Mutating a minibinder against a tetratricopeptide repeat protein

The target is a tetratricopeptide repeat protein from Succinimonas amylolytica.

Target sequence: MYDESGCFNLGHLYINGHGVRQDYQQAGTYFEKACNLSNGSVCIFIGNLYADGQGVKQDYHQAKTYYEKACNLNYGLGCRYLGNLYENGEGVRQNYQTAKEYYGKACDLGHQGGCDIYRELKQKGY

Starting binder: MPLTRRERLLRRKARIKRAAAKNEEVIREAEEEYARTGDEKRGENARLLRAFLALNPARERVEAIERILREEQ

Computed backbone of the complex, before any changes:
Amino acid sequence: MYDESGCFNLGHLYINGHGVRQDYQQAGTYFEKACNLSNGSVCIFIGNLYADGQGVKQDYHQAKTYYEKACNLNYGLGCRYLGNLYENGEGVRQNYQTAKEYYGKACDLGHQGGCDIYRELKQKGY
Amino acid sequence: MPLTRRERLLRRKARIKRAAAKNEEVIREAEEEYARTGDEKRGENARLLRAFLALNPARERVEAIERILREEQ
Repeated sequence: MYDESGCFNLGHLYINGHGVRQDYQQAGTYFEKACNLSNGSVCIFIGNLYADGQGVKQDYHQAKTYYEKACNLNYGLGCRYLGNLYENGEGVRQNYQTAKEYYGKACDLGHQGGCDIYRELKQKGY
Repeated sequence: MPLTRRERLLRRKARIKRAAAKNEEVIREAEEEYARTGDEKRGENARLLRAFLALNPARERVEAIERILREEQ
């Protein structure tokens, strides 16, 4: 049964009630399903969990994967966070031109924060 | 060149703070969209994501690192 609410409800219960590593993995499975069902905000959230190492081993390569999913779903914030990874060289080789391209896509999708950063990089000659 | 323990802790603190700010941004955007449109899925998702984050708050993880750094004096 597909239902974004059902996925999130069970994730909250397992993490809040147990504090066990297995319960974190079960919550991650429910969030992963929501992301795969095209919930770009949940994709970004999973990316942030990997970037921080909360409930999972910290892994910028995995964070990049989830930000890419969100960006491909036209979530401008996902494109901006993907740009951040390239700007900072986190999980990828640092590349300001690639970062600028992702910030520009975020801007085109209506994310003003992406527009501002895009302009900053362009002014710096990127 | 290998990082010192202090440098590793400072980098970890910065990473936690940056991730927490990103999480708040994602959740705040969903809350604002709910306020504008009445899309209850956005509000419900935001509430659940906040509840998940509250289980291991970034503030407490940062404070633990800061305590370690102070104790090295």

Every structure and binding outcome here comes from computation, not experiment.

1. Is the E44Q variant, altered in helix 2, predicted to bind more weakly or more strongly than the starting design? Result: Probably neither. The binder's Glu44 only grazes target Asn9, whereas glutamine forms a hydrogen bond to it. The new bond brings no clear gain, and the starting design stays.

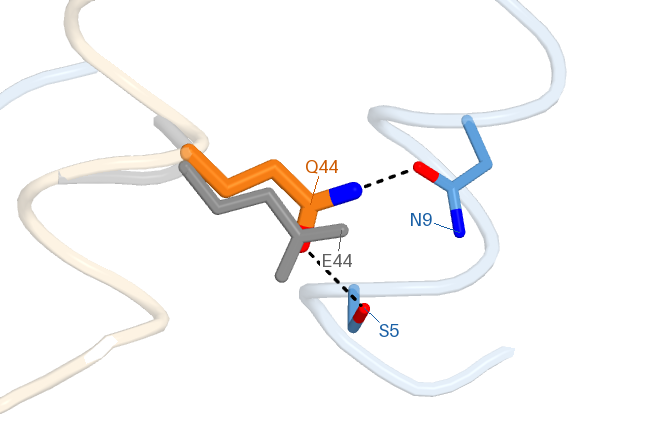
E44Q near target Ser5 and Asn9, with the old side chain gray, the new one orange and target residues blue. The close-ups each come from a single predicted structure, whose polar contacts are dashed; the text follows the consensus of the predictions, so the two can differ.

2. Is a variant with V26D in helix 1 and N45L and L55F in helix 2 predicted to be an improvement? Result: No, a large step backward, so all three are dropped. Originally, binder Val26 nestles against target Ser41, Ile44 and Leu77, while binder Asn45 and Leu55 touch target Phe8 and Ile15, respectively. The variant cannot be placed reliably on the target. Burying a charge at position 26 may be costly, but no mutation can be singled out.

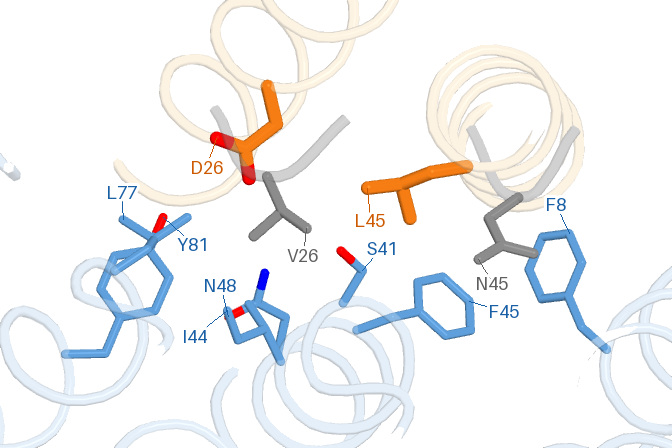
V26D and N45L, with target Phe8, Ser41, Ile44 and Leu77 among the residues shown.

3. Better, worse or tie: which prediction fits K41D, in helix 2? Result: Worse, and it is not kept. The binder's Lys41 hydrogen-bonds to target Ser5, but aspartate merely brushes target Asn39. Beyond the lost bond, a negative charge may be unwelcome near the target's Asp3 and Glu4.

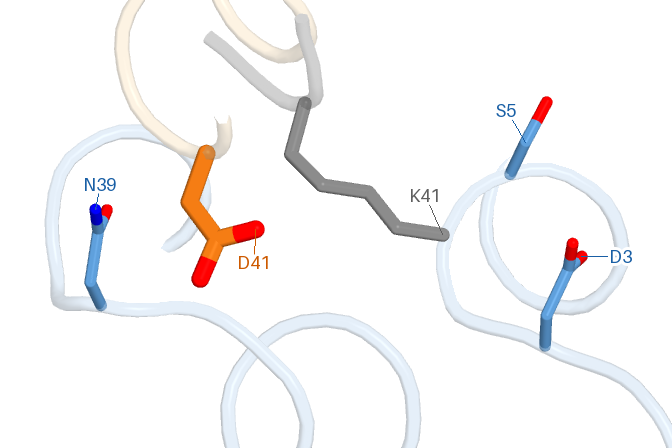
K41D with target Asp3, Ser5 and Asn39.

4. Does E25Y, in helix 1, affect predicted binding? Result: It seems to: predicted binding weakens, so glutamate stays. Binder Glu25 lies against target Leu77 and Tyr81, hydrogen-bonds to that tyrosine and forms a salt bridge with target Arg80. The replacement ring touches target Leu77 and His111 but makes neither polar bond. Bulk is apparently a poor substitute for a well-placed charge.

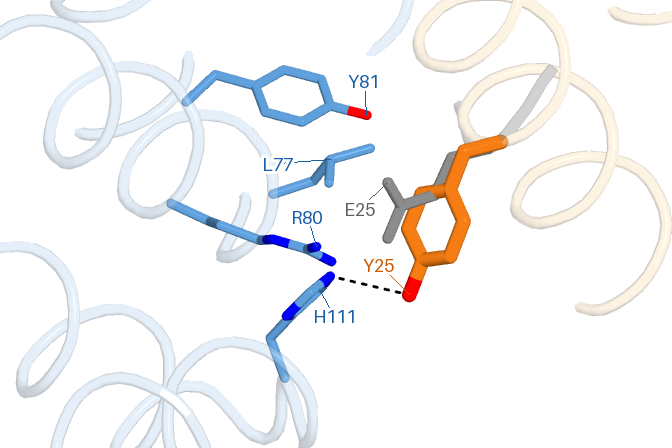
E25Y with target Leu77, Arg80, Tyr81 and His111.

5. Imagine a binder that differs only by L49M, in helix 2. How would its computed affinity compare? Result: Higher predicted affinity, making this the best design so far. The binder's leucine contacts target Phe8, Phe31 and Phe45. Methionine keeps Phe8 and Phe45 and trades Phe31 for target Val42, while binder Phe52 gains contact with target Gln54. A flexible, unbranched side chain may fit this hydrophobic patch more comfortably.

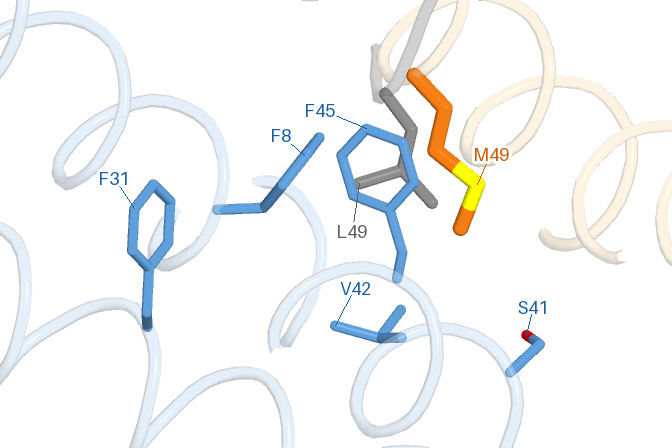
L49M with target Phe8, Phe31, Ser41, Val42 and Phe45.

6. Is M49K, at the same position, an improvement or a regression? Result: A large predicted regression, so Met49 stays. Lysine abandons target Phe8, Val42 and Phe45 for a salt bridge with target Glu4, and the binder docks differently. Lysine is also long and flexible, so its charged tip is probably what the patch rejects.

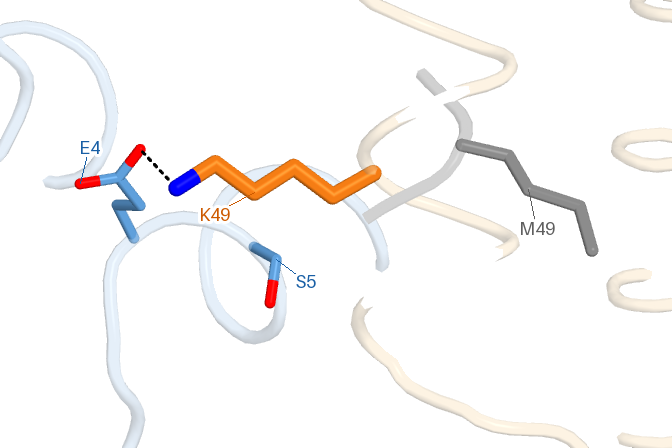
M49K with target Glu4 and Ser5, the earlier binder overlaid on the variant's pose.

7. Is a variant with A19Q in helix 1 and F52V and L55R in helix 2 predicted to bind more weakly or more strongly than the best design so far? Result: Probably about equally, and none of the three is kept. Binder Gln19 adds target Ala51 to alanine's contact with target Asp52. Binder Arg55 touches target His12, as leucine does, and adds a hydrogen bond to it. Shrinking binder Phe52 to valine retains target His12, Phe45 and Leu49 but gives up Ile15 and Gln54. Gains and losses may cancel.

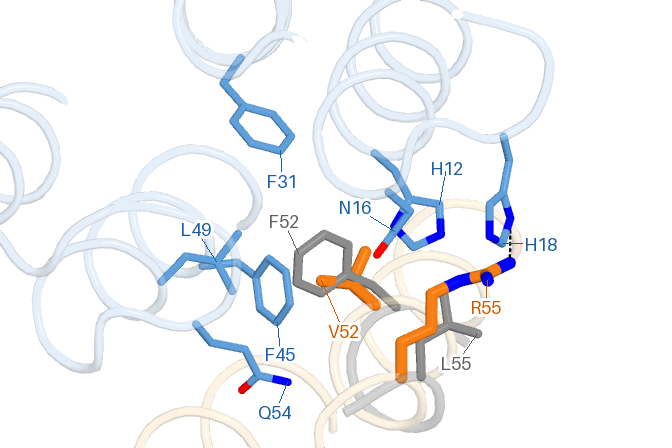
F52V and L55R amid target residues including His12, Phe45, Leu49 and Gln54.

8. Is R42A, in helix 2, predicted to improve on the best design so far? Result: Yes, and it is carried forward. Binder Arg42 rests against target Asn39, whereas alanine has no lasting partner. Elsewhere, binder Arg18 and Lys22 gain salt bridges to target Asp52, and binder Asn23 bonds to target Gln54, though binder Arg15 loses several contacts. The benefit may come from this rearrangement along helix 1.

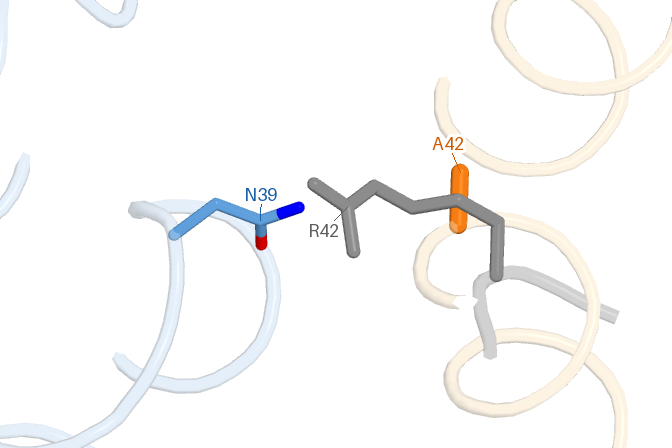
R42A beside target Asn39.

9. Would you call A64E, in helix 3, better, worse or a tie? Result: A predicted tie, so alanine stays. Neither side chain holds a contact with the target, which probably explains the indifference. A new hydrogen bond from binder Lys41 to the backbone of target Leu37 brings no evident benefit.

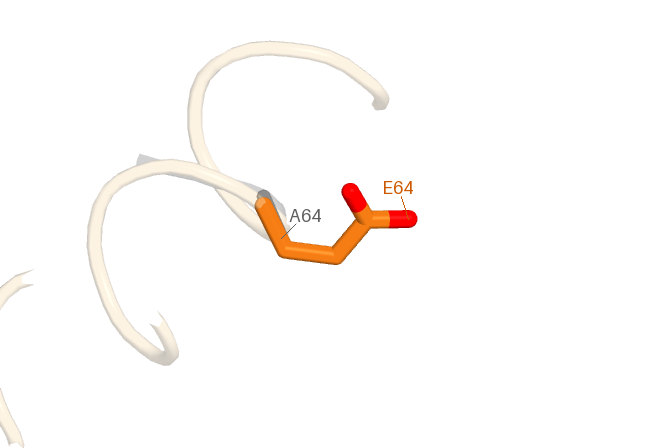
A64E, with no target residue close enough to draw.

10. Does combining A21E and V26I in helix 1 with A42R in helix 2 affect modelled binding? Result: It seems to: predicted binding improves, and all three enter the best design so far. Binder position 21 stays clear of the target. Binder Ile26 keeps valine's contacts with target Ser41, Ile44 and Leu77, and exchanges Phe45 for Tyr75. The restored binder Arg42 now forms a salt bridge with target Glu4 and a hydrogen bond with target Asn39, while the helix 1 bonds gained in variant 8 disappear. Arginine's value may depend on its surroundings, but this variant cannot apportion the credit.

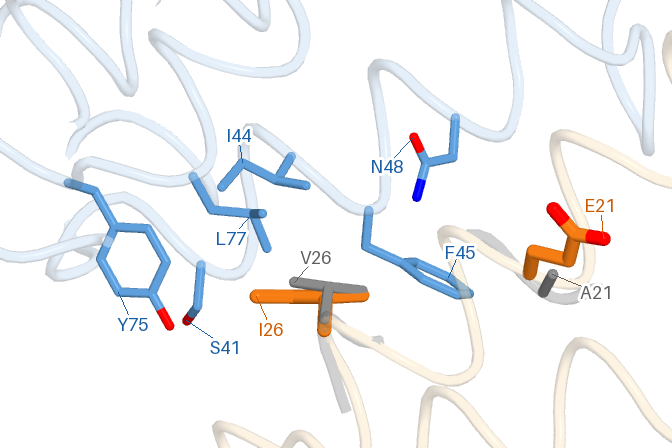
V26I and A21E, with target residues including Ser41, Ile44, Tyr75 and Leu77.

11. Suppose the only change is R61Y, in helix 3. How would the computed affinity compare? Result: Much lower predicted affinity, so arginine stays. Binder Arg61 forms a salt bridge with target Asp52 and a hydrogen bond with target Gln54, and tyrosine holds on to neither. Binder Arg18 also loses its salt bridge to target Glu90. Binder Lys22 and Asn23 take up bonds to Asp52 and Gln54, but these apparently cannot replace the helix 3 anchor.

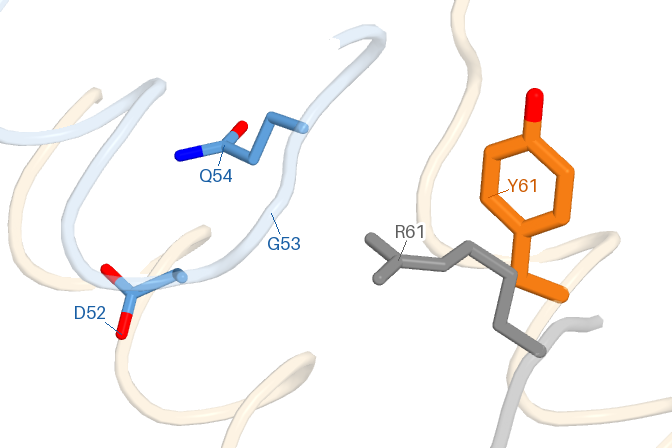
R61Y with target Asp52, Gly53 and Gln54.

12. Is K41I, in helix 2, an improvement or a regression? Result: Neither; it is predicted to perform on par, and lysine stays. By now binder Lys41 only skims target Glu4, and isoleucine only skims target Tyr30. A positive charge seems dispensable here, which fits the idea that aspartate suffered for being negative, though it was tried in an earlier design.

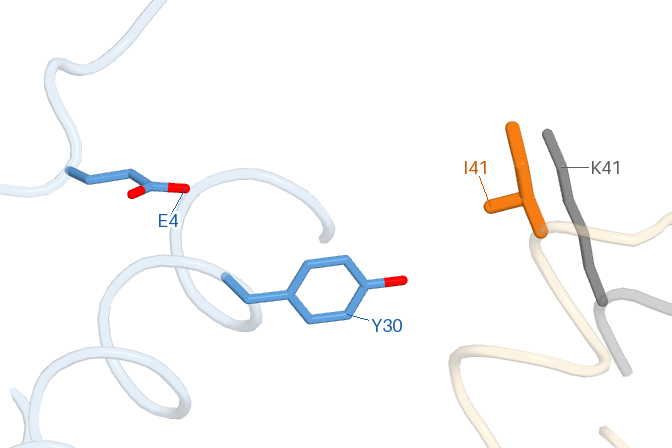
K41I with target Glu4 and Tyr30.

13. Would E33Y, R42H and R61Y, one in each helix, together weaken or strengthen predicted binding? Result: Most likely weaken it greatly, so none is kept. Binder Tyr33 loses glutamate's hydrogen bond to target Asn39. Binder His42 still bonds to Asn39 but lacks arginine's salt bridge to target Glu4. Binder Tyr61 again lets go of target Asp52 and Gln54. Since R61Y alone causes a large drop, we cannot tell whether the other two do harm.

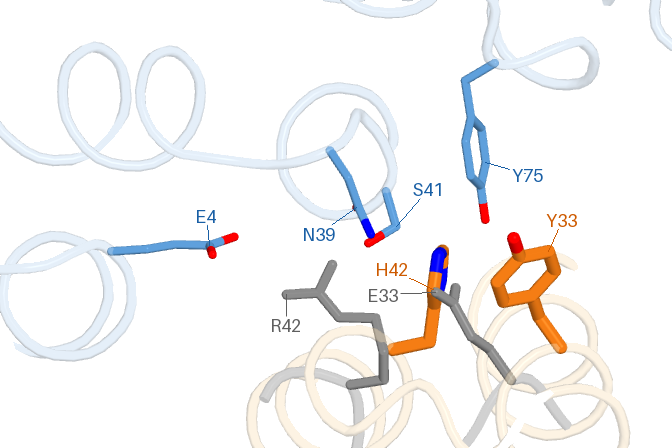
R42H and E33Y with target Glu4, Asn39, Ser41 and Tyr75.

14. Is the helix 1 reversion I26V predicted to improve on the best design so far? Result: No, a step backward, and Ile26 stays. Valine still meets target Ser41, Ile44 and Leu77 but touches Phe45 instead of Tyr75, and binder Arg42 loses its salt bridge to target Glu4. Isoleucine's extra carbon may fill the site better, and the reversal suggests that V26I contributes to the gain in variant 10.

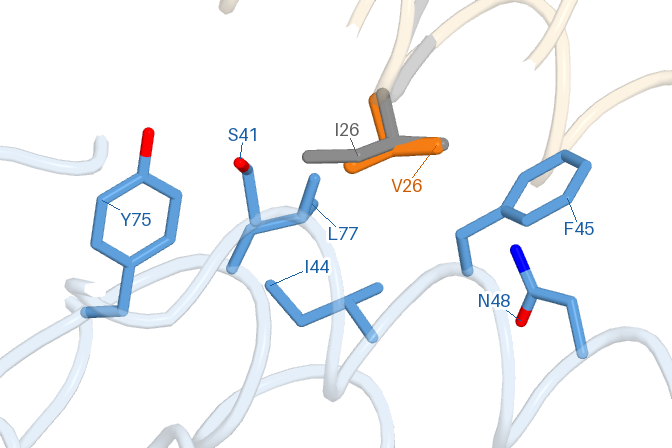
I26V with target Ser41, Ile44, Phe45, Asn48, Tyr75 and Leu77.

15. Better, worse or tie for K22E, in helix 1? Result: Far worse by prediction, so it is discarded. Binder Lys22 lies along target Asn48 and Tyr81, with a backbone hydrogen bond to the latter. Glutamate keeps touching Tyr81 but leaves Asn48 for target Leu77 and a salt bridge with target Arg80. The binder shifts, and its Arg15 and Arg18 lose contacts. The reversed charge may pull the helix out of place.

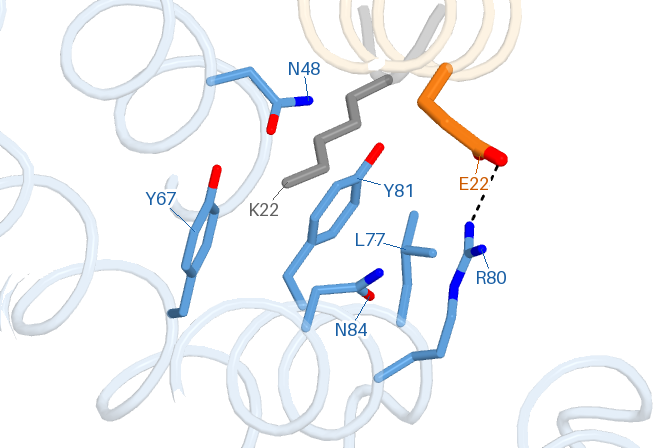
K22E among target residues including Asn48, Leu77, Arg80 and Tyr81.

16. Does E29L, in helix 1, affect predicted binding? Result: It doesn't appear to, and glutamate stays. Binder Glu29 hydrogen-bonds to target Tyr75, whereas leucine leans on target Leu77. Binder Glu33 picks up a bond to Tyr75, which may make up for the loss.

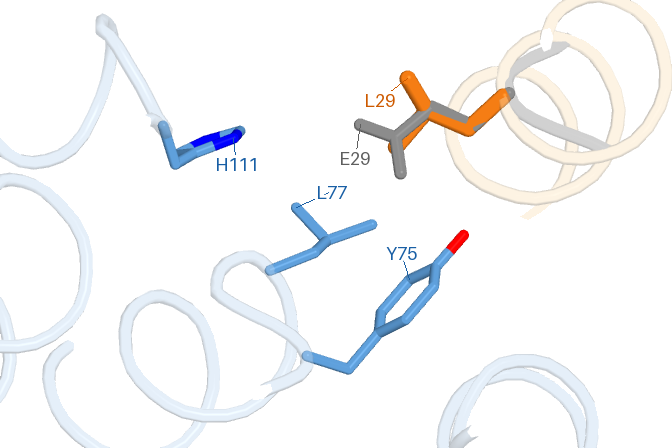
E29L with target Tyr75, Leu77 and His111.

17. Picture a binder differing only by I26N, in helix 1. How would its computed affinity compare? Result: Comparable predicted affinity, so isoleucine stays. Asparagine keeps the contacts with target Ser41, Ile44 and Leu77 and hydrogen-bonds to the backbone of Ser41. As with valine, this position loses target Tyr75 and binder Arg42 loses its salt bridge, so those losses alone cannot explain valine's decline. Asparagine's new bond may compensate.

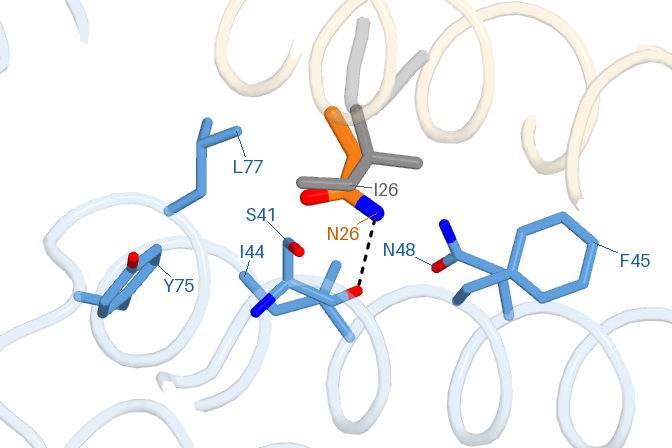
I26N with target Ser41, Ile44, Phe45, Asn48, Tyr75 and Leu77.

The best design overall is variant 10, which differs from the start by A21E, V26I and L49M, with Arg42 removed and then restored. It is predicted to bind far better than the starting design, through a confidently modelled interface.

Final binder: MPLTRRERLLRRKARIKRAAEKNEEIIREAEEEYARTGDEKRGENARLMRAFLALNPARERVEAIERILREEQ

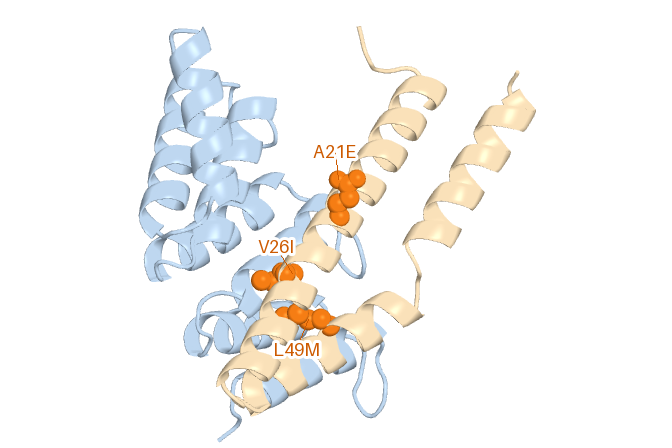
The final complex, with the target pale blue, the binder pale orange and side chains that differ from the start as orange spheres.

What does this target want from a binder? On helix 1, the predictions favor Lys22 against target Asn48 and Tyr81, and Glu25 paired with target Arg80 and Tyr81. At binder position 26, beside target Ile44 and Leu77, they prefer isoleucine to valine, with hydrogen-bonding asparagine about as good as isoleucine. On helix 2 they favor flexible, hydrophobic Met49 against target Val42 and Phe45, with binder Phe52 and Leu53 also touching that phenylalanine. On helix 3 they favor Arg61, bonded to target Asp52 and Gln54.

Binder positions 29, 44 and 64 tolerate the substitutions tried, position 41 accepts isoleucine, and the worth of Arg42 appears to depend on context. The predictions argue against lysine at 49, an acidic residue at 22 or 41, and tyrosine in place of the salt-bridging side chains at 25 and 61. A new salt bridge is no guarantee of progress: in both M49K and K22E it comes with a displaced binder and much weaker predicted binding.